# Designing a minibinder against a bacterial DUF433 domain-containing protein

Target sequence: MSTDKTKAKSWVQTSAGVCGGEPCIRNTRHTVSGLVEWKKLGLSDDRILEHHPDLTLADLEVAWAYYASHREDIERALQDLEDI

Starting binder sequence: QFSRLEVAERALAILGGDDRIQRKFARAFRKSEKSAADALREFFERHRGSMSERARRDLSELVREVAQ

All structures and binding effects described here are computed predictions, not experimental measurements.

## Arg27→Glu

How does Arg27→Glu, in binder helix 2, compare with the starting design?

Prediction: Predicted binding is essentially unchanged. Arginine lies against target Gln79 and Leu81 and hydrogen-bonds to their backbone. Glutamate gives this up and sits near the like-charged target Glu37, suggesting that arginine's contacts add little net benefit. The starting design remains the reference, the best design so far, from which each variant is made.

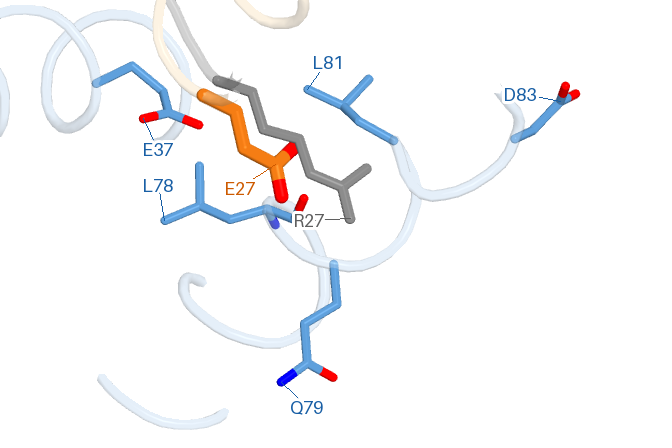
Arg27→Glu near target Glu37, Gln79 and Leu81, with the old side chain gray, the new one orange and target residues blue. The close-ups each come from a single predicted structure, whose polar contacts are dashed; the text goes by what most predictions agree on, which may be fewer bonds.

## Leu5→Gln, Ala8→Leu and Arg27→Lys

What happens when Leu5→Gln and Ala8→Leu in helix 1 accompany Arg27→Lys?

Prediction: Predicted affinity is much lower. In the reference, binder Leu5 rests against target Gly42 and Leu43, and binder Ala8 against target Leu41. The variant cannot be placed reliably on the target, so its contacts are unknown, and no single replacement can be blamed.

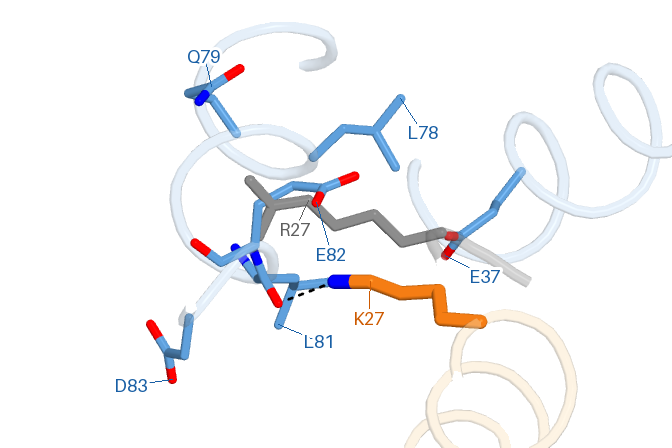
Arg27→Lys with target Glu37, Gln79 and Leu81.

## Gln22→Leu

What does Gln22→Leu do in helix 2?

Prediction: This variant is inferior by the score. Glutamine only grazes target Trp38, whereas leucine packs against it, and binder Arg27 loses its packing with target Gln79. An added hydrophobic contact apparently need not help overall.

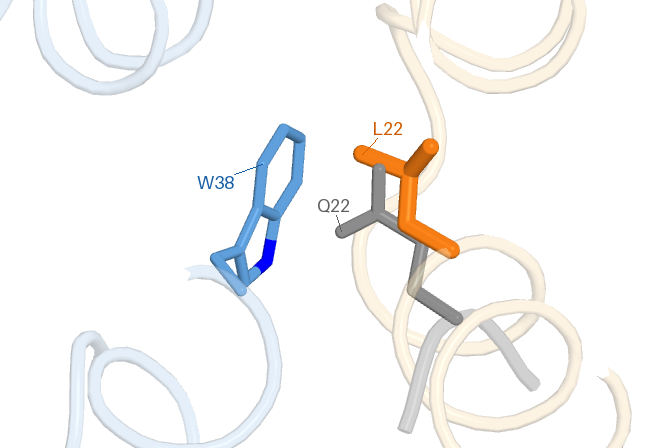
Gln22→Leu beside target Trp38.

## Leu12→Thr, Arg23→Asp and Arg27→Ile

How does the binder fare with Leu12→Thr in helix 1 plus Arg23→Asp and Arg27→Ile in helix 2?

Prediction: The combination is predicted to be severely damaging, and no dependable bound arrangement emerges. Originally, binder Leu12 contacts target Trp38, and binder Arg23 forms a salt bridge with target Glu22. Shrinking the hydrophobic side chain or reversing the charge could each hurt, but their effects are not separated.

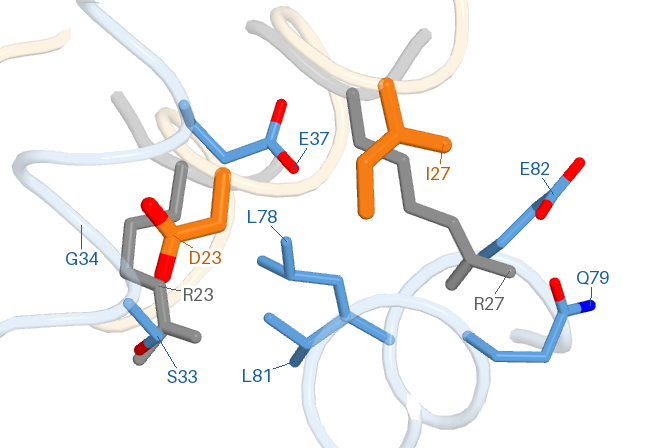
Arg27→Ile and Arg23→Asp with target Gly34, Glu37 and Leu81.

## Lys24→Tyr, Arg27→Gln and Arg30→Lys

What follows from Lys24→Tyr, Arg27→Gln and Arg30→Lys, all in helix 2?

Prediction: Predicted binding is reduced. Binder position 24 switches from target Ile84 to Leu81, and the new glutamine hydrogen-bonds to target Glu37 and the Leu78 backbone. Binder Lys30 keeps the salt bridge to Glu37 but loses arginine's packing on target Lys40 and Leu41, while lying near Lys40's positive charge. The losses may outweigh the new bonds.

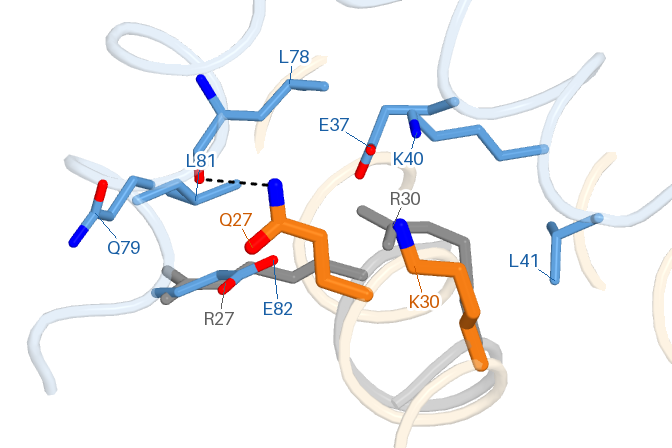
Arg27→Gln and Arg30→Lys with target Glu37, Lys40, Leu41 and Leu78.

## Arg27→Val

What is the effect of Arg27→Val alone?

Prediction: Predicted affinity is higher. Valine trades arginine's backbone hydrogen bonds for packing against target Glu37, Leu81 and Glu82, and binder Lys31 gains a salt bridge with that Glu82. A compact, uncharged side chain probably suits this spot, where a leucine lies among acidic residues. The variant becomes the reference.

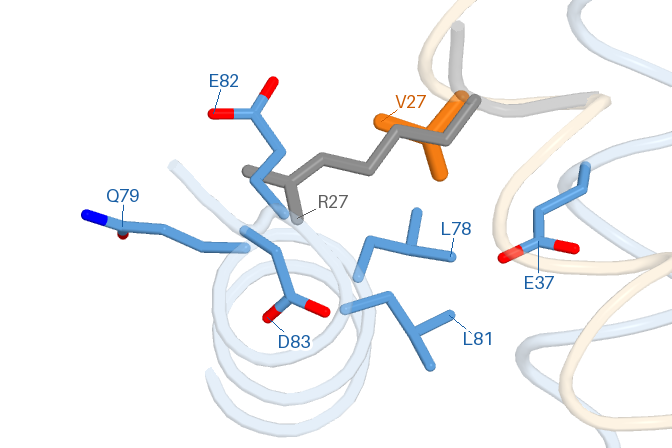
Arg27→Val among target Glu37, Leu81 and Glu82.

## Glu9→Ile

How does the complex respond to Glu9→Ile in helix 1?

Prediction: The replacement is predicted to destabilize the complex greatly. Glutamate forms a salt bridge with target Arg47, hydrogen-bonds to target His51 and touches target Leu43. Isoleucine's side chain can make neither polar interaction, which may be why the variant's position on the target is uncertain.

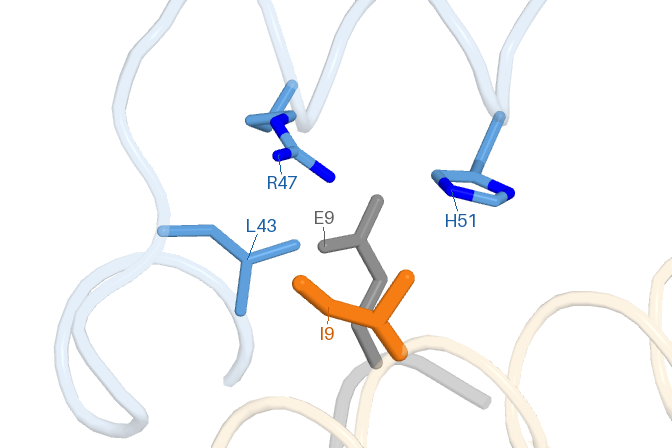
Glu9→Ile with target Leu43, Arg47 and His51.

## Ala26→Lys

What does Ala26→Lys bring to helix 2?

Prediction: Predicted affinity is lower. Alanine touches target Glu37; lysine also reaches target Trp38 and Leu41 and hydrogen-bonds to the target's Gly34 backbone. Meanwhile, binder Ala8 loses contact with Leu41, so the long side chain may disturb the neighboring fit.

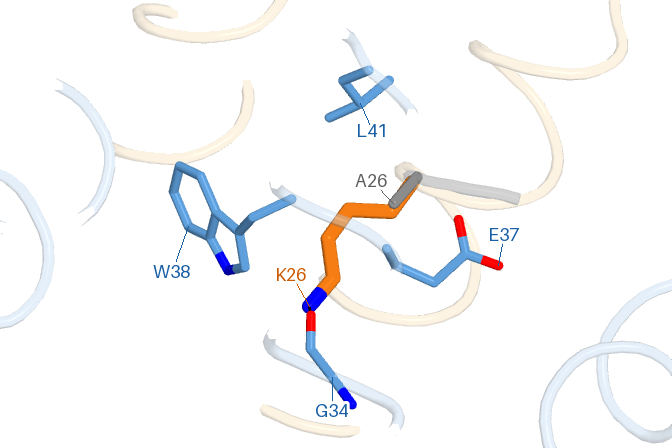
Ala26→Lys with target Gly34, Glu37, Trp38 and Leu41.

## Glu9→Gly

Where does Glu9→Gly leave the design?

Prediction: It is far inferior by the score. Glycine hardly reaches target Leu43 and Arg47, and the salt bridge and hydrogen bond vanish. New contacts elsewhere, including binder Phe25 on target Trp38, do not compensate. Together with the isoleucine result, this suggests that glutamate's polar interactions matter.

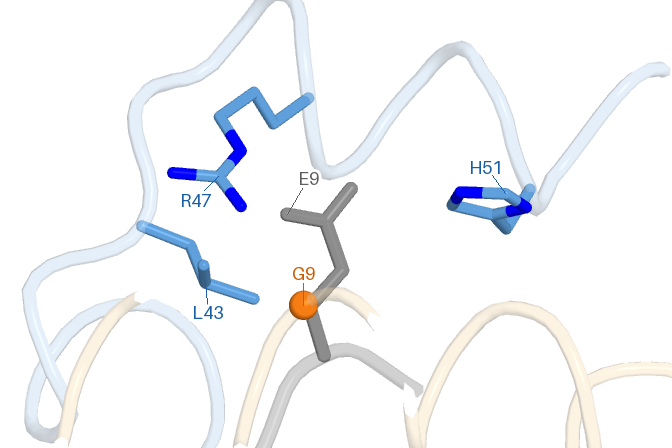
Glu9→Gly facing target Leu43, Arg47 and His51.

## Gln22→Tyr

How does Gln22→Tyr compare with the reference?

Prediction: Predicted binding is reduced. Like leucine, tyrosine turns a glancing contact with target Trp38 into fuller packing. The contacts do not explain why this fares worse.

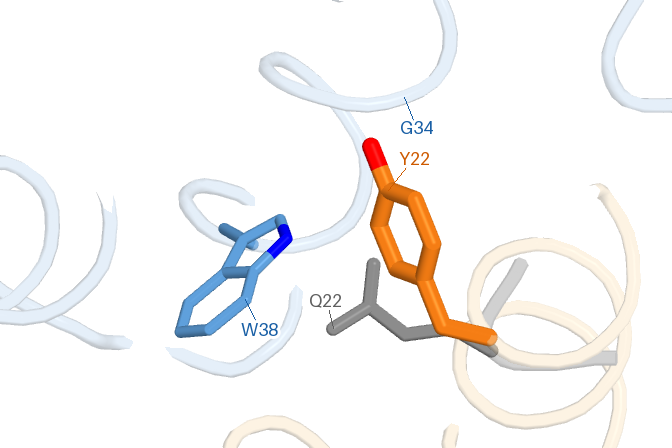
Gln22→Tyr beside target Gly34 and Trp38.

## Ile21→Leu, Lys34→Leu and Glu53→Asp

What comes of Ile21→Leu in helix 2, Lys34→Leu in a loop and Glu53→Asp in helix 4?

Prediction: These replacements are predicted to be tolerated, with little net change. None of the positions touches the target consistently, before or after. Binder Asp19 gains a salt bridge with target Arg29 without evident benefit, and the reference stays.

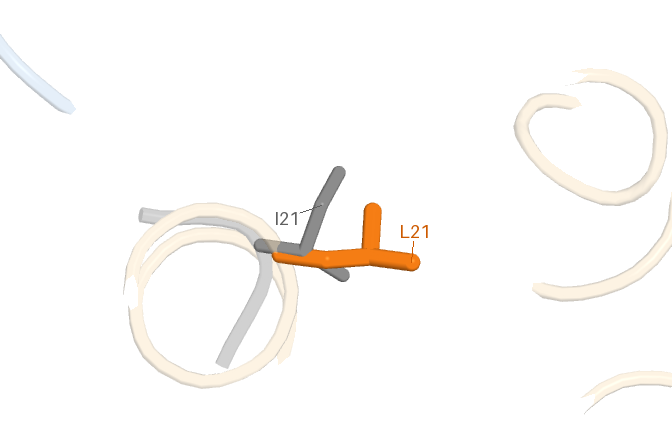
Ile21→Leu, with no target residue near enough to draw.

## Gln1→Ser, Gly16→Ala and Lys24→Ile

What results from Gln1→Ser at the N terminus, Gly16→Ala in helix 1 and Lys24→Ile in helix 2?

Prediction: Predicted binding is improved. Binder position 1 still makes no lasting contact, while the new alanine brushes target Arg29. Isoleucine packs against target Ile84, whereas the reference's lysine only skims target Leu81. Hydrophobic packing and alanine's preference for helices may both contribute, but neither is isolated. All three replacements are carried forward.

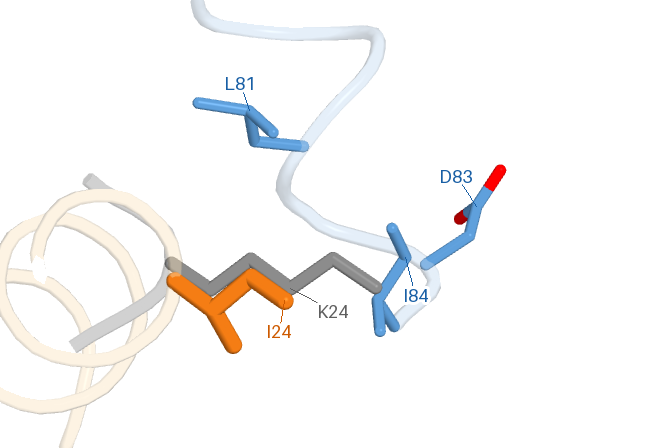
Lys24→Ile with target Leu81, Asp83 and Ile84.

## Ala26→Gly

What happens when Ala26→Gly removes a methyl group from helix 2?

Prediction: The replacement is predicted to stabilize the complex. Alanine's packing on target Glu37 gives way to faint contact with target Glu37 and Leu41. However, binder Asp19 gains a hydrogen bond to target Thr31, and binder Arg23 now meets target Ser33. Less bulk may let the helix settle more snugly, consistent with the lysine result. Gly26 joins the reference.

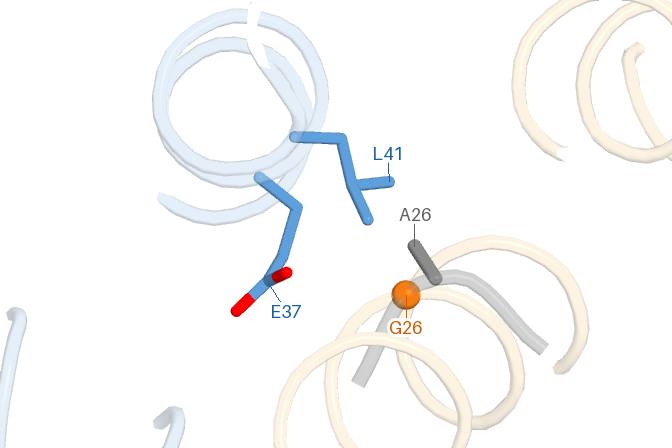
Ala26→Gly beside target Glu37 and Leu41.

## Asp19→His, Gln22→Tyr and Arg23→Val

How do Asp19→His, Gln22→Tyr and Arg23→Val act together in helix 2?

Prediction: Predicted binding is sharply reduced. In the reference, these residues hydrogen-bond to target Thr31, Trp38 and Ser33, respectively, and the arginine pairs with target Glu22. The replacements offer only packing, and binder Arg46 and His47 lose hydrogen bonds to the backbone of target Asp83 and Ile84, respectively. Tyrosine was unfavorable alone in an earlier reference, but each replacement's share here is unknown.

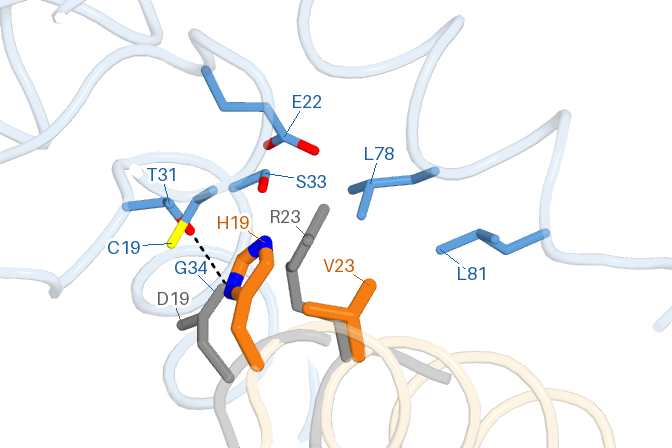
Arg23→Val and Asp19→His with target Glu22, Thr31, Ser33 and Leu81.

## Leu12→His

What does Leu12→His do in helix 1?

Prediction: It is predicted to be highly damaging. Leucine nestles against target Trp38 and Leu41. Histidine keeps Trp38, reaches target Leu43 and Ile48, and hydrogen-bonds to target His52. Yet binder Glu9 loses target His51, and binder Ala8 loses target Leu41, suggesting that the polar ring disrupts how the helix sits.

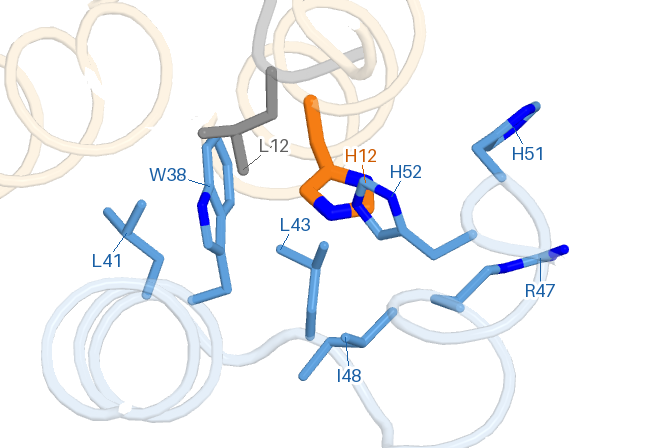
Leu12→His among target Trp38, Leu41, His51 and His52.

## Val27→Asp

How does the design fare with Val27→Asp?

Prediction: Predicted affinity is far lower. Aspartate retains the binder's backbone hydrogen bond to target Glu37 but loses valine's packing against target Glu37, Leu78, Leu81 and Glu82. Lost packing is a plausible cause; charge alone is less convincing, since glutamate roughly matched arginine here.

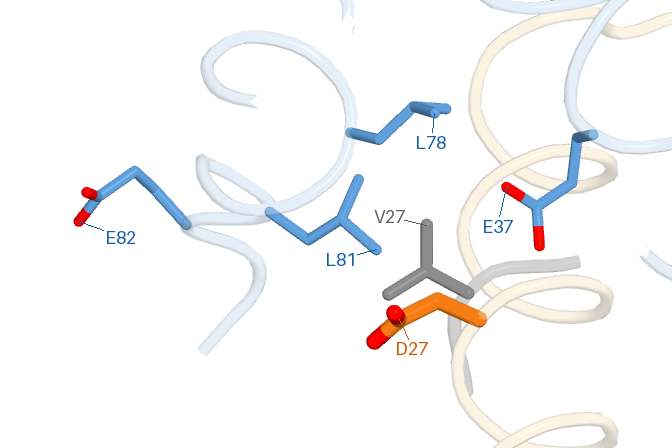
Val27→Asp with target Glu37, Leu78, Leu81 and Glu82.

## What this target wants from a binder

The best design carries Gln1→Ser, Gly16→Ala, Lys24→Ile, Ala26→Gly and Arg27→Val. It is far superior to the start by the score, and its interface is modelled with confidence.

Final binder sequence: SFSRLEVAERALAILAGDDRIQRIFGVAFRKSEKSAADALREFFERHRGSMSERARRDLSELVREVAQ

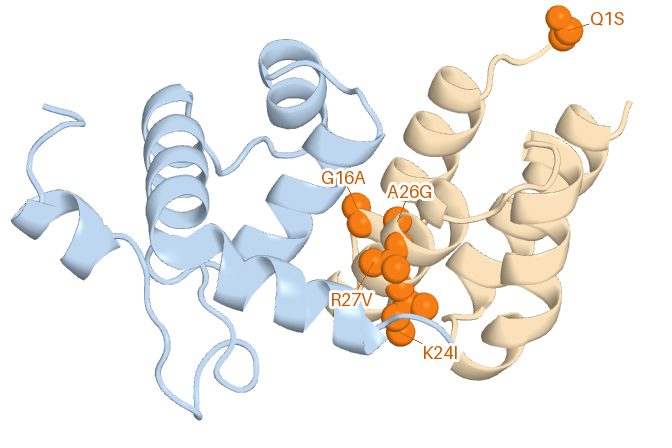
The final complex, with the target pale blue, the binder pale orange and side chains that differ from the start as orange spheres.

In binder helix 1, the predictions favor nonpolar Leu5, Ala8 and Leu12 over the target's Trp38, Leu41 and Leu43 patch, with glutamate at position 9 engaging target Arg47 and His51.

In helix 2, they favor minimal bulk at 26 and compact, hydrophobic valine at 27. Isoleucine at 24 also appears suitable, though it was tested only in combination. Binder Asp19, Gln22 and Arg23 supply hydrogen bonds, while Arg23, Arg30 and Lys31 pair with target Glu22, Glu37 and Glu82, respectively. In helix 3, binder Arg46 and His47, never varied, hold the end of the target chain.

The predictions argue against removing binder Glu9, or placing histidine at 12, leucine or tyrosine at 22, lysine at 26 or aspartate at 27. They favor side chains that preserve their neighbors' fit over those that merely add contacts of their own.